# Side-chain changes in a minibinder against 2-oxo-4-hydroxy-4-carboxy-5-ureidoimidazoline decarboxylase

The target was a bacterial 2-oxo-4-hydroxy-4-carboxy-5-ureidoimidazoline decarboxylase.

Target sequence: MSRRAKAPTSTPLPLGRLNAMPAAEALEPCGGFFENSPWIVEEALKERPFESLHGFHAACMRVIHAAGVARQLELIRAHPDLVGRLAREGRLGQESTLEQAAAGLTQLTEEEIKAFETYNAAYHDRFGFPFVICARRNKKEAILAALPQRLEQTRTEEIRTALAEIGDIALLRMVDALREDT

Starting binder sequence: SEEELFLRTMPEYYAELKRAKSRRAARRVFRRYLRRYRARTKSPEQFRGFRRVSRIMLEVALRKLQ

Computed backbone of the complex, before any changes:
Amino acid sequence: MSRRAKAPTSTPLPLGRLNAMPAAEALEPCGGFFENSPWIVEEALKERPFESLHGFHAACMRVIHAAGVARQLELIRAHPDLVGRLAREGRLGQESTLEQAAAGLTQLTEEEIKAFETYNAAYHDRFGFPFVICARRNKKEAILAALPQRLEQTRTEEIRTALAEIGDIALLRMVDALREDT
Amino acid sequence: SEEELFLRTMPEYYAELKRAKSRRAARRVFRRYLRRYRARTKSPEQFRGFRRVSRIMLEVALRKLQ
Repeated sequence: MSRRAKAPTSTPLPLGRLNAMPAAEALEPCGGFFENSPWIVEEALKERPFESLHGFHAACMRVIHAAGVARQLELIRAHPDLVGRLAREGRLGQESTLEQAAAGLTQLTEEEIKAFETYNAAYHDRFGFPFVICARRNKKEAILAALPQRLEQTRTEEIRTALAEIGDIALLRMVDALREDT
Repeated sequence: SEEELFLRTMPEYYAELKRAKSRRAARRVFRRYLRRYRARTKSPEQFRGFRRVSRIMLEVALRKLQ
């Protein structure tokens, strides 16, 4: 079974259920919010009960920030090279099609492809980890504008920005998979 | 448009920059594209942005040259 982010295919799990169920069982619906990094959710679940999805998300972010740079880089490196894939294919894999369509990434001009390829290469040459951005929040124009701006950051600043984007991706996955009790 | 100028120029620049075989050649590429961009843009802000990013790319390229 894949732990990749997926489109909503079932009724969202109520937060009250997540708070009450055994931790090992809770990890199945939630362990995939962070790419190949179920340890984040596993640790965050020790802080149950959560009163909101934002409370759960904040617990996850505290785990990430406390984990140290080596584990943070592992998390960043676990993410797919979105911009490189866009530059080569003009699209993402099937699981990302809805997010790609929302961002306007299903059709790219030749100039946009060359720009993505160029900035992605420069980003990798400068930082040594993939460029991570929440595609669901950003259209192609915003992604193209963000790349040169993020290239101007220091490595420390860019790690912080990448982790914030990973947090945004995870929050959207949480909203897809979970709901707050009424 | 200013965005089209930026999008079109940067890939040409970085490709030429990576083909440079010496630090002197890489700096020459940087200066040529800086002059070229200055002559074409009507936006001082866009020129400053191009200069900042192209300088970073130069620094990356210089790390790989003797």

All structures and binding effects described here were predicted by computation rather than measured.

## 1. Positions 11, 14 and 56

The starting binder served as the first parent. Its P11 lay against target K114 and T118, while Y14 rested on target T118, A121 and A122 and hydrogen-bonded to D125. In helix 3, I56 met target R126, L151 and E152. Introducing P11->A, Y14->L and I56->L greatly lowered the predicted affinity. No reliable complex emerged, and the parent was retained. Losing the tyrosine's ring and hydroxyl may have mattered, but the changes could not be separated.

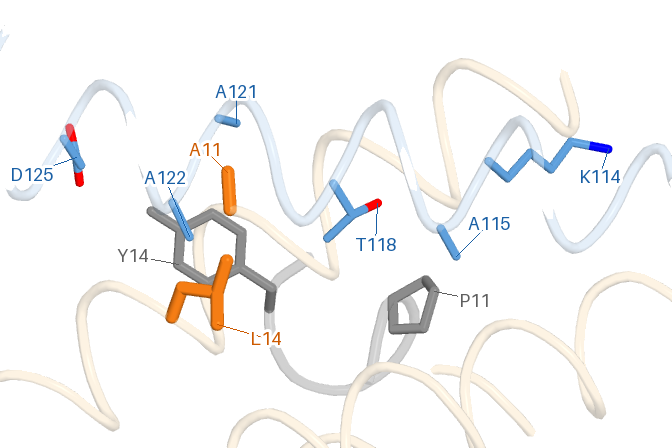
Y14->L and P11->A beside target K114, T118, A122 and D125, with old side chains gray, new ones orange and target residues blue. The close-ups each come from a single predicted structure, whose polar contacts are dashed; the description keeps to bonds found in a majority of the models.

## 2. Positions 10, 18 and 63

The binder was altered by M10->K, K18->M and R63->I. M10 had touched target Y119, K18 had formed a salt bridge with target D125, and R63 had hydrogen-bonded to the D125 backbone. The predicted grip was greatly loosened, and the variant, which could not be placed with certainty, was discarded. Neither nonpolar replacement could have maintained those bonds to D125, a possible reason for the loss.

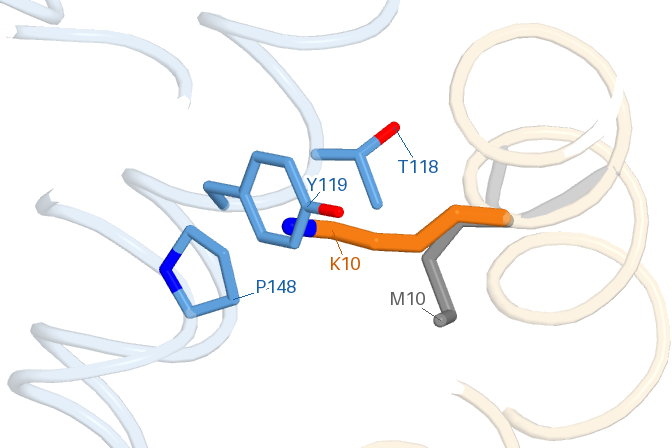
M10->K superimposed on the parent complex near target T118, Y119 and P148.

## 3. Position 49

G49, in binder helix 3, had no persistent contact with the target. Following G49->Q, the complex showed improved predicted binding, and the variant became the parent. The glutamine hydrogen-bonded to target E152, and binder F6 gained contact with target P148. The amide probably helped by reaching a carboxylate that glycine could not, and glutamine also generally stabilizes a helix better.

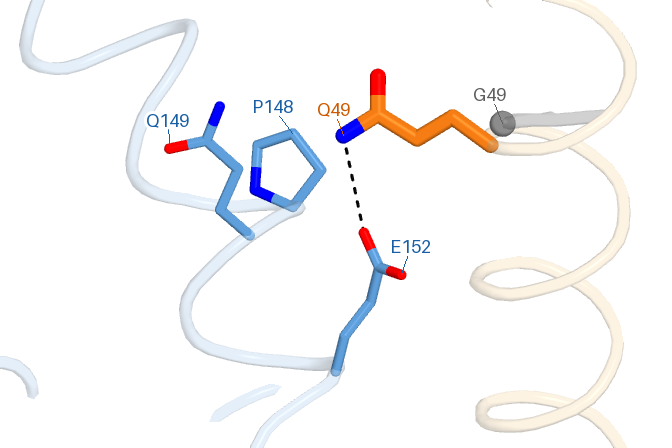
G49->Q with target P148, Q149 and E152.

## 4. Positions 6, 52 and 53

This step combined F6->I, R52->K and V53->L. In the parent, F6 touched target P148, R52 lay against target E152 in a salt bridge, and V53 met both target residues. The variant was predicted to perform on par with the parent, which was kept.

K52 preserved the salt bridge, and L53 contacted target Y119 and P148. I6 only grazed Y119, and the hydrogen bond from binder Q49 disappeared. Conserving charge and hydrophobic character apparently sufficed, although gains and losses may have canceled.

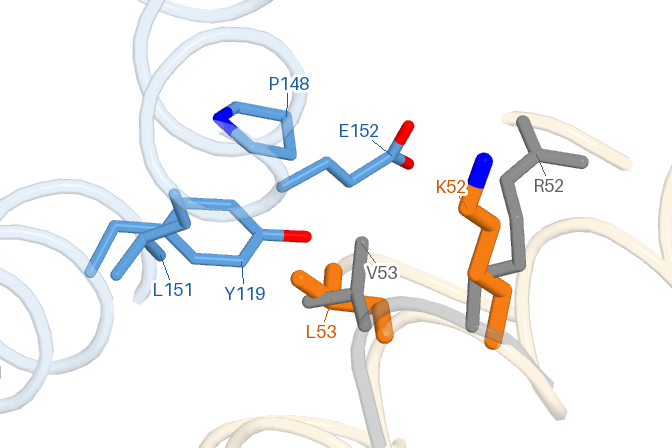
V53->L and R52->K near target Y119, P148, L151 and E152.

## 5. Positions 9 and 40

Neither T9, in binder helix 1, nor R40, in helix 2, engaged the target consistently. Relative to the parent, T9->S with R40->E seemed to favor predicted complex formation, and both were carried forward. The new residues also lacked lasting contacts. Binder F6 gained packing against target Y119, while binder R8 lost a salt bridge to target E111. These contacts did not readily explain the improvement.

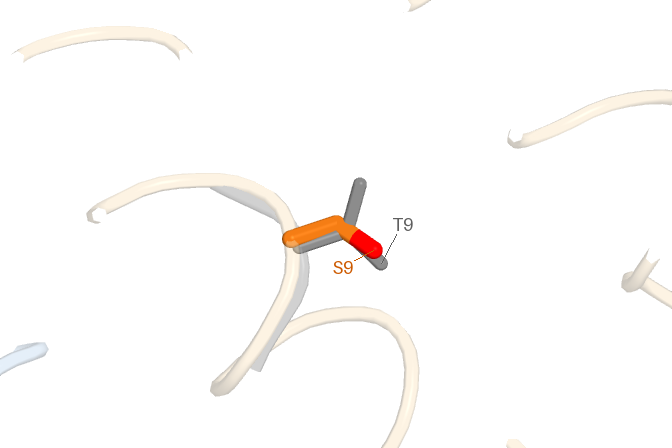
T9->S, with no target residue near enough to be drawn.

## 6. Positions 7, 11 and 23

The next variant carried L7->H, P11->V and R23->L. L7 had touched target L144, P11 had met target K114 and T118, and R23 had no regular partner on the target. The variant was predicted to bind better and became the parent.

H7 retained L144 and both packed against and hydrogen-bonded to target Y119, which binder F6 no longer touched. V11 lay against target K114 and A115, L23 stayed out of the interface, and binder K64 added packing against target D125. Histidine's polar ring plausibly suited the tyrosine, and removing proline may have regularized helix 1, but neither effect was isolated.

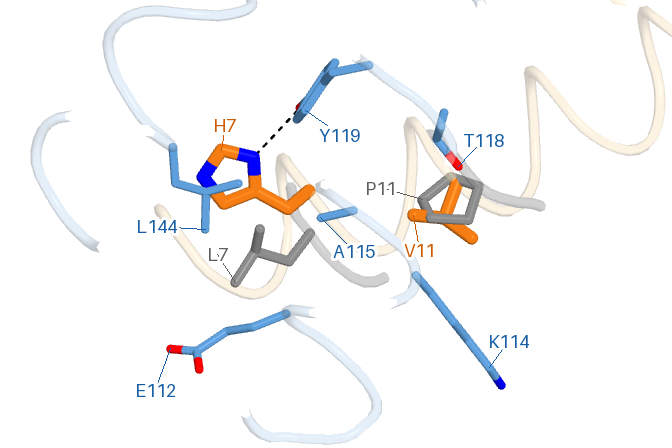
L7->H and P11->V among target K114, A115, Y119 and L144.

## 7. Positions 14 and 53

Binder Y14 spanned the target helix from T118 to D125, and V53 sat against target P148 and E152. Introducing Y14->T and V53->F sharply lowered the predicted affinity, and neither was kept. The binder moved elsewhere, with F53 against target H54, H57 and L171 and T14 just brushing target E180. Threonine may have been too short to replace tyrosine, or phenylalanine too bulky for the original site.

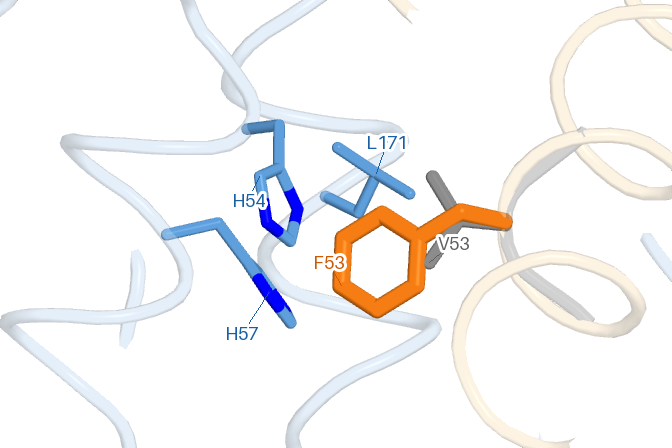
V53->F in superimposed binders, with target H54, H57 and L171.

## 8. Positions 10 and 52

The binder was altered by M10->F, at its contact with target Y119, and R52->E, at its salt bridge with target E152. Its predicted hold was severely weakened, and the parent stood. No dependable binding mode was found. Placing a carboxylate opposite E152 probably turned attraction into repulsion, although the phenylalanine may also have contributed.

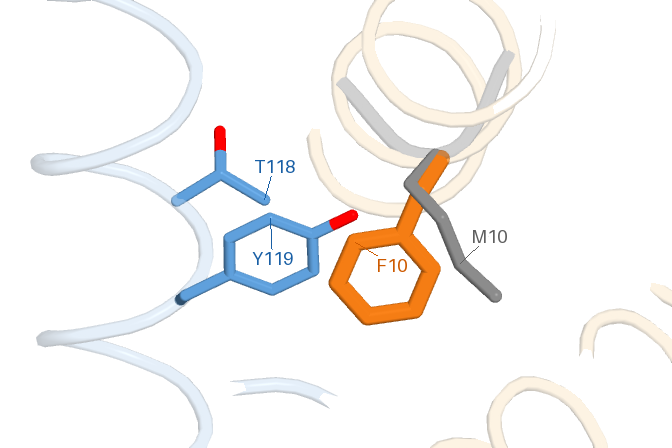
M10->F superimposed on the parent complex beside target T118 and Y119.

## 9. Positions 10 and 56

Binder M10 still touched target Y119, and I56 lay against target R126 and E152. Following M10->H and I56->V, predicted binding was essentially unchanged, so the parent remained. H10 kept the packing against Y119 and added a hydrogen bond to it, whereas the shorter V56 retained only R126. Binder E4 also came near the like-charged target E111. The new bond may have offset these costs.

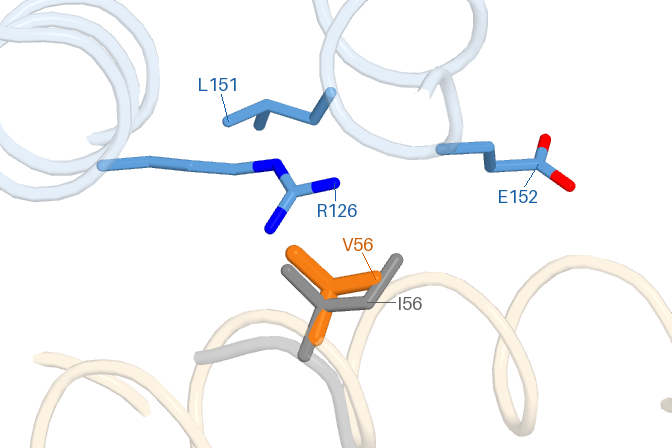
I56->V with target R126, L151 and E152.

## 10. Positions 11 and 18

V11->R replaced the binder's contact with target K114 and A115, and K18->R replaced the lysine paired with target D125. The variant was predicted to perform far worse than the parent and was set aside. It bound in another orientation, with R11 marginally contacting target E51 and E180 to T182, and R18 grazing target R179. Because position 18 kept its charge, a long cation beside target K114 was the likelier, though unproven, cause.

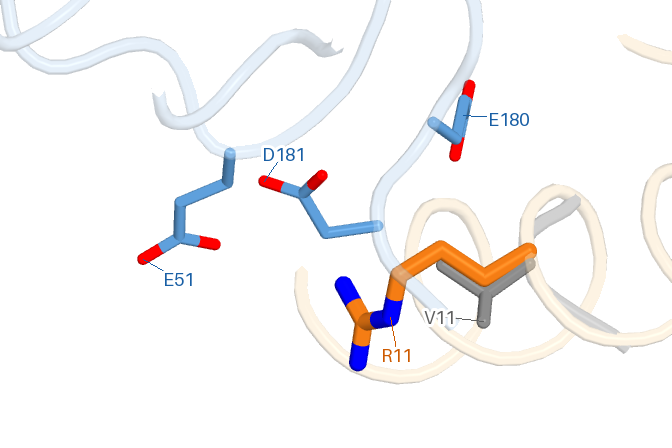
V11->R in superimposed binders, with target E51, E180 and D181.

## 11. Positions 14 and 52

In the parent, Y14 hydrogen-bonded to target D125 while covering T118, A121 and A122, and R52 paired with target E152. Together, Y14->M and R52->Y seemed to strongly disfavor predicted complex formation and were not adopted. The binder's position could not be established. Methionine lacked the hydroxyl and tyrosine the positive charge, so both interface helices probably lost a polar anchor.

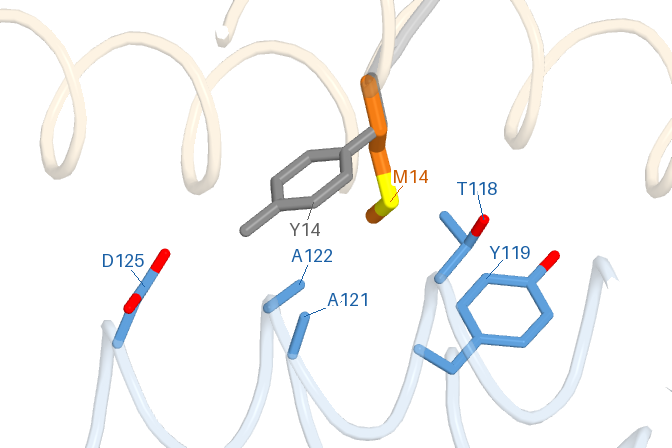
Y14->M superimposed on the parent complex near target T118, A121, A122 and D125.

## 12. Positions 6 and 11

This step paired F6->I, at the contact with target P148, with V11->E, at the contact with target K114 and A115. The variant was predicted to bind far more weakly and was dropped. In a different binding mode, E11 hydrogen-bonded to target S52 near the like-charged E51, and I6 skimmed target H54. Since F6->I had been tolerated alongside other changes in step 4, the glutamate was more suspect. Despite the nearby K114, this site seemed to prefer nonpolar packing.

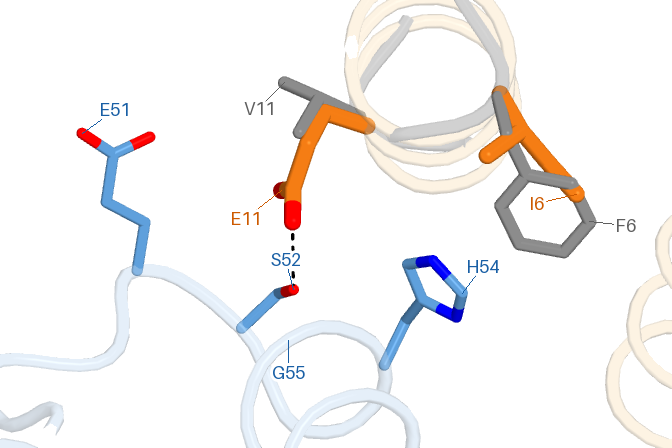
V11->E and F6->I in superimposed binders, with target E51, S52 and H54.

## 13. Positions 14 and 57

Binder Y14 and M57 both contacted target A122, with Y14 also bonding to target D125 and M57 reaching target Y119. Introducing Y14->E and M57->F greatly reduced the predicted affinity, leaving the parent in place. No credible complex was obtained. Glutamate could have repelled D125, and a rigid ring may have fitted less well than flexible methionine.

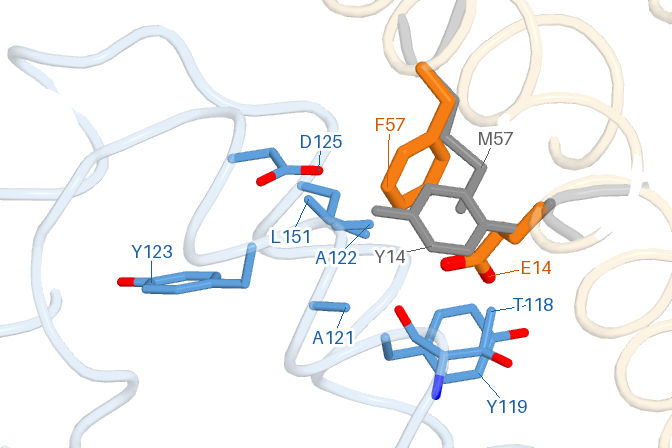
Y14->E and M57->F superimposed on the parent complex near target Y119, A122 and D125.

## 14. Positions 10, 11 and 14

Helix 1 was altered by M10->V, V11->I and Y14->L. The original residues had touched target Y119, the K114 and A115 pair, and the T118 to D125 stretch, respectively. The predicted grip became much looser, and the variant was rejected. The binder shifted, none of the new residues held a lasting contact, and binder M57 lost target Y119. Hydrophobicity alone was apparently insufficient without the appropriate shape or hydrogen bonding.

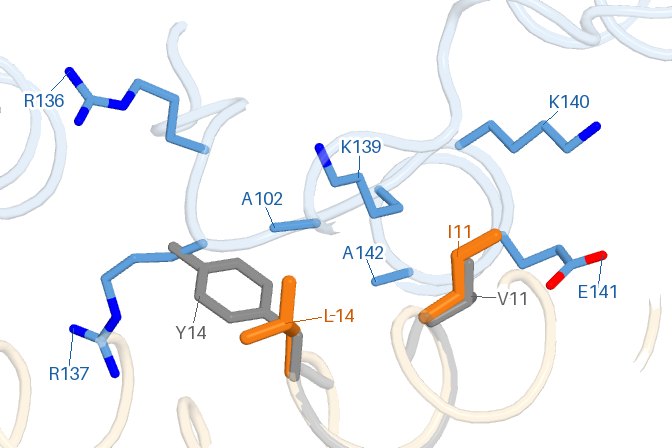
Y14->L and V11->I in superimposed binders, with target A102, R136, K139 and E141.

## 15. Positions 10 and 14

M10->Q replaced the methionine against target Y119, and Y14->W replaced the tyrosine bonded to target D125. Following these changes, the complex showed greatly impaired predicted binding, and the parent was retained. The modelled arrangement was unreliable. Tryptophan preserved aromatic character but was larger and lacked the hydroxyl, which may have spoiled the fit, although the glutamine could share responsibility.

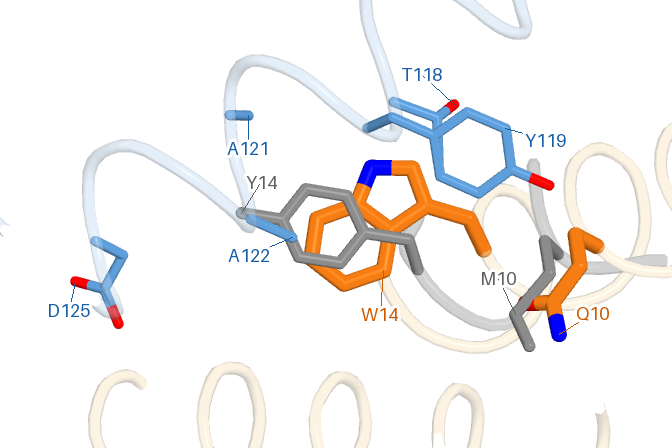
Y14->W and M10->Q with target T118, Y119, A122 and D125.

## The resulting design and the preferences of the target

The best design was that of step 6, carrying L7->H, T9->S, P11->V, R23->L, R40->E and G49->Q. It was predicted to bind far better than the starting binder, with a confidently modelled interface that again included the salt bridge from binder R8 to target E111.

Final binder sequence: SEEELFHRSMVEYYAELKRAKSLRAARRVFRRYLRRYRAETKSPEQFRQFRRVSRIMLEVALRKLQ

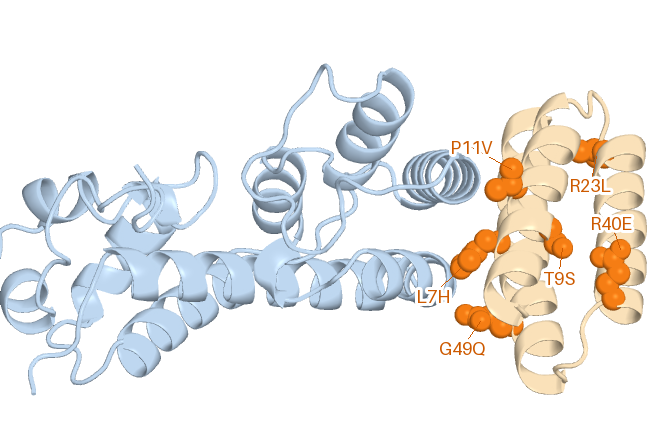
The final complex, with the target pale blue, the binder pale orange and side chains differing from the start shown as orange spheres.

In binder helix 1, the predictions favored tyrosine at 14, covering target T118, A121 and A122 and bonding to D125. Every variant replacing it fared far worse, though always with accompanying changes. They also favored compact, nonpolar valine at 11 against target K114 and A115. Target Y119 was well served by histidine at 7 and methionine or histidine at 10.

The target's acidic residues were best met by cations and hydrogen-bond donors: binder K18 and K64 at D125, and binder Q49 with arginine or lysine at 52 at E152. Only the benefit of Q49 was shown in isolation. Moderately sized nonpolar residues at binder positions 53, 56, 57 and 60 completed the packing across target Y119, A122, R126 and P148, with binder F6 also covering P148.

Within the limits of combined changes, the predictions argued against replacing Y14, placing either charge at 11, removing the positive charge at 18 or 52, and introducing phenylalanine at 10, 53 or 57.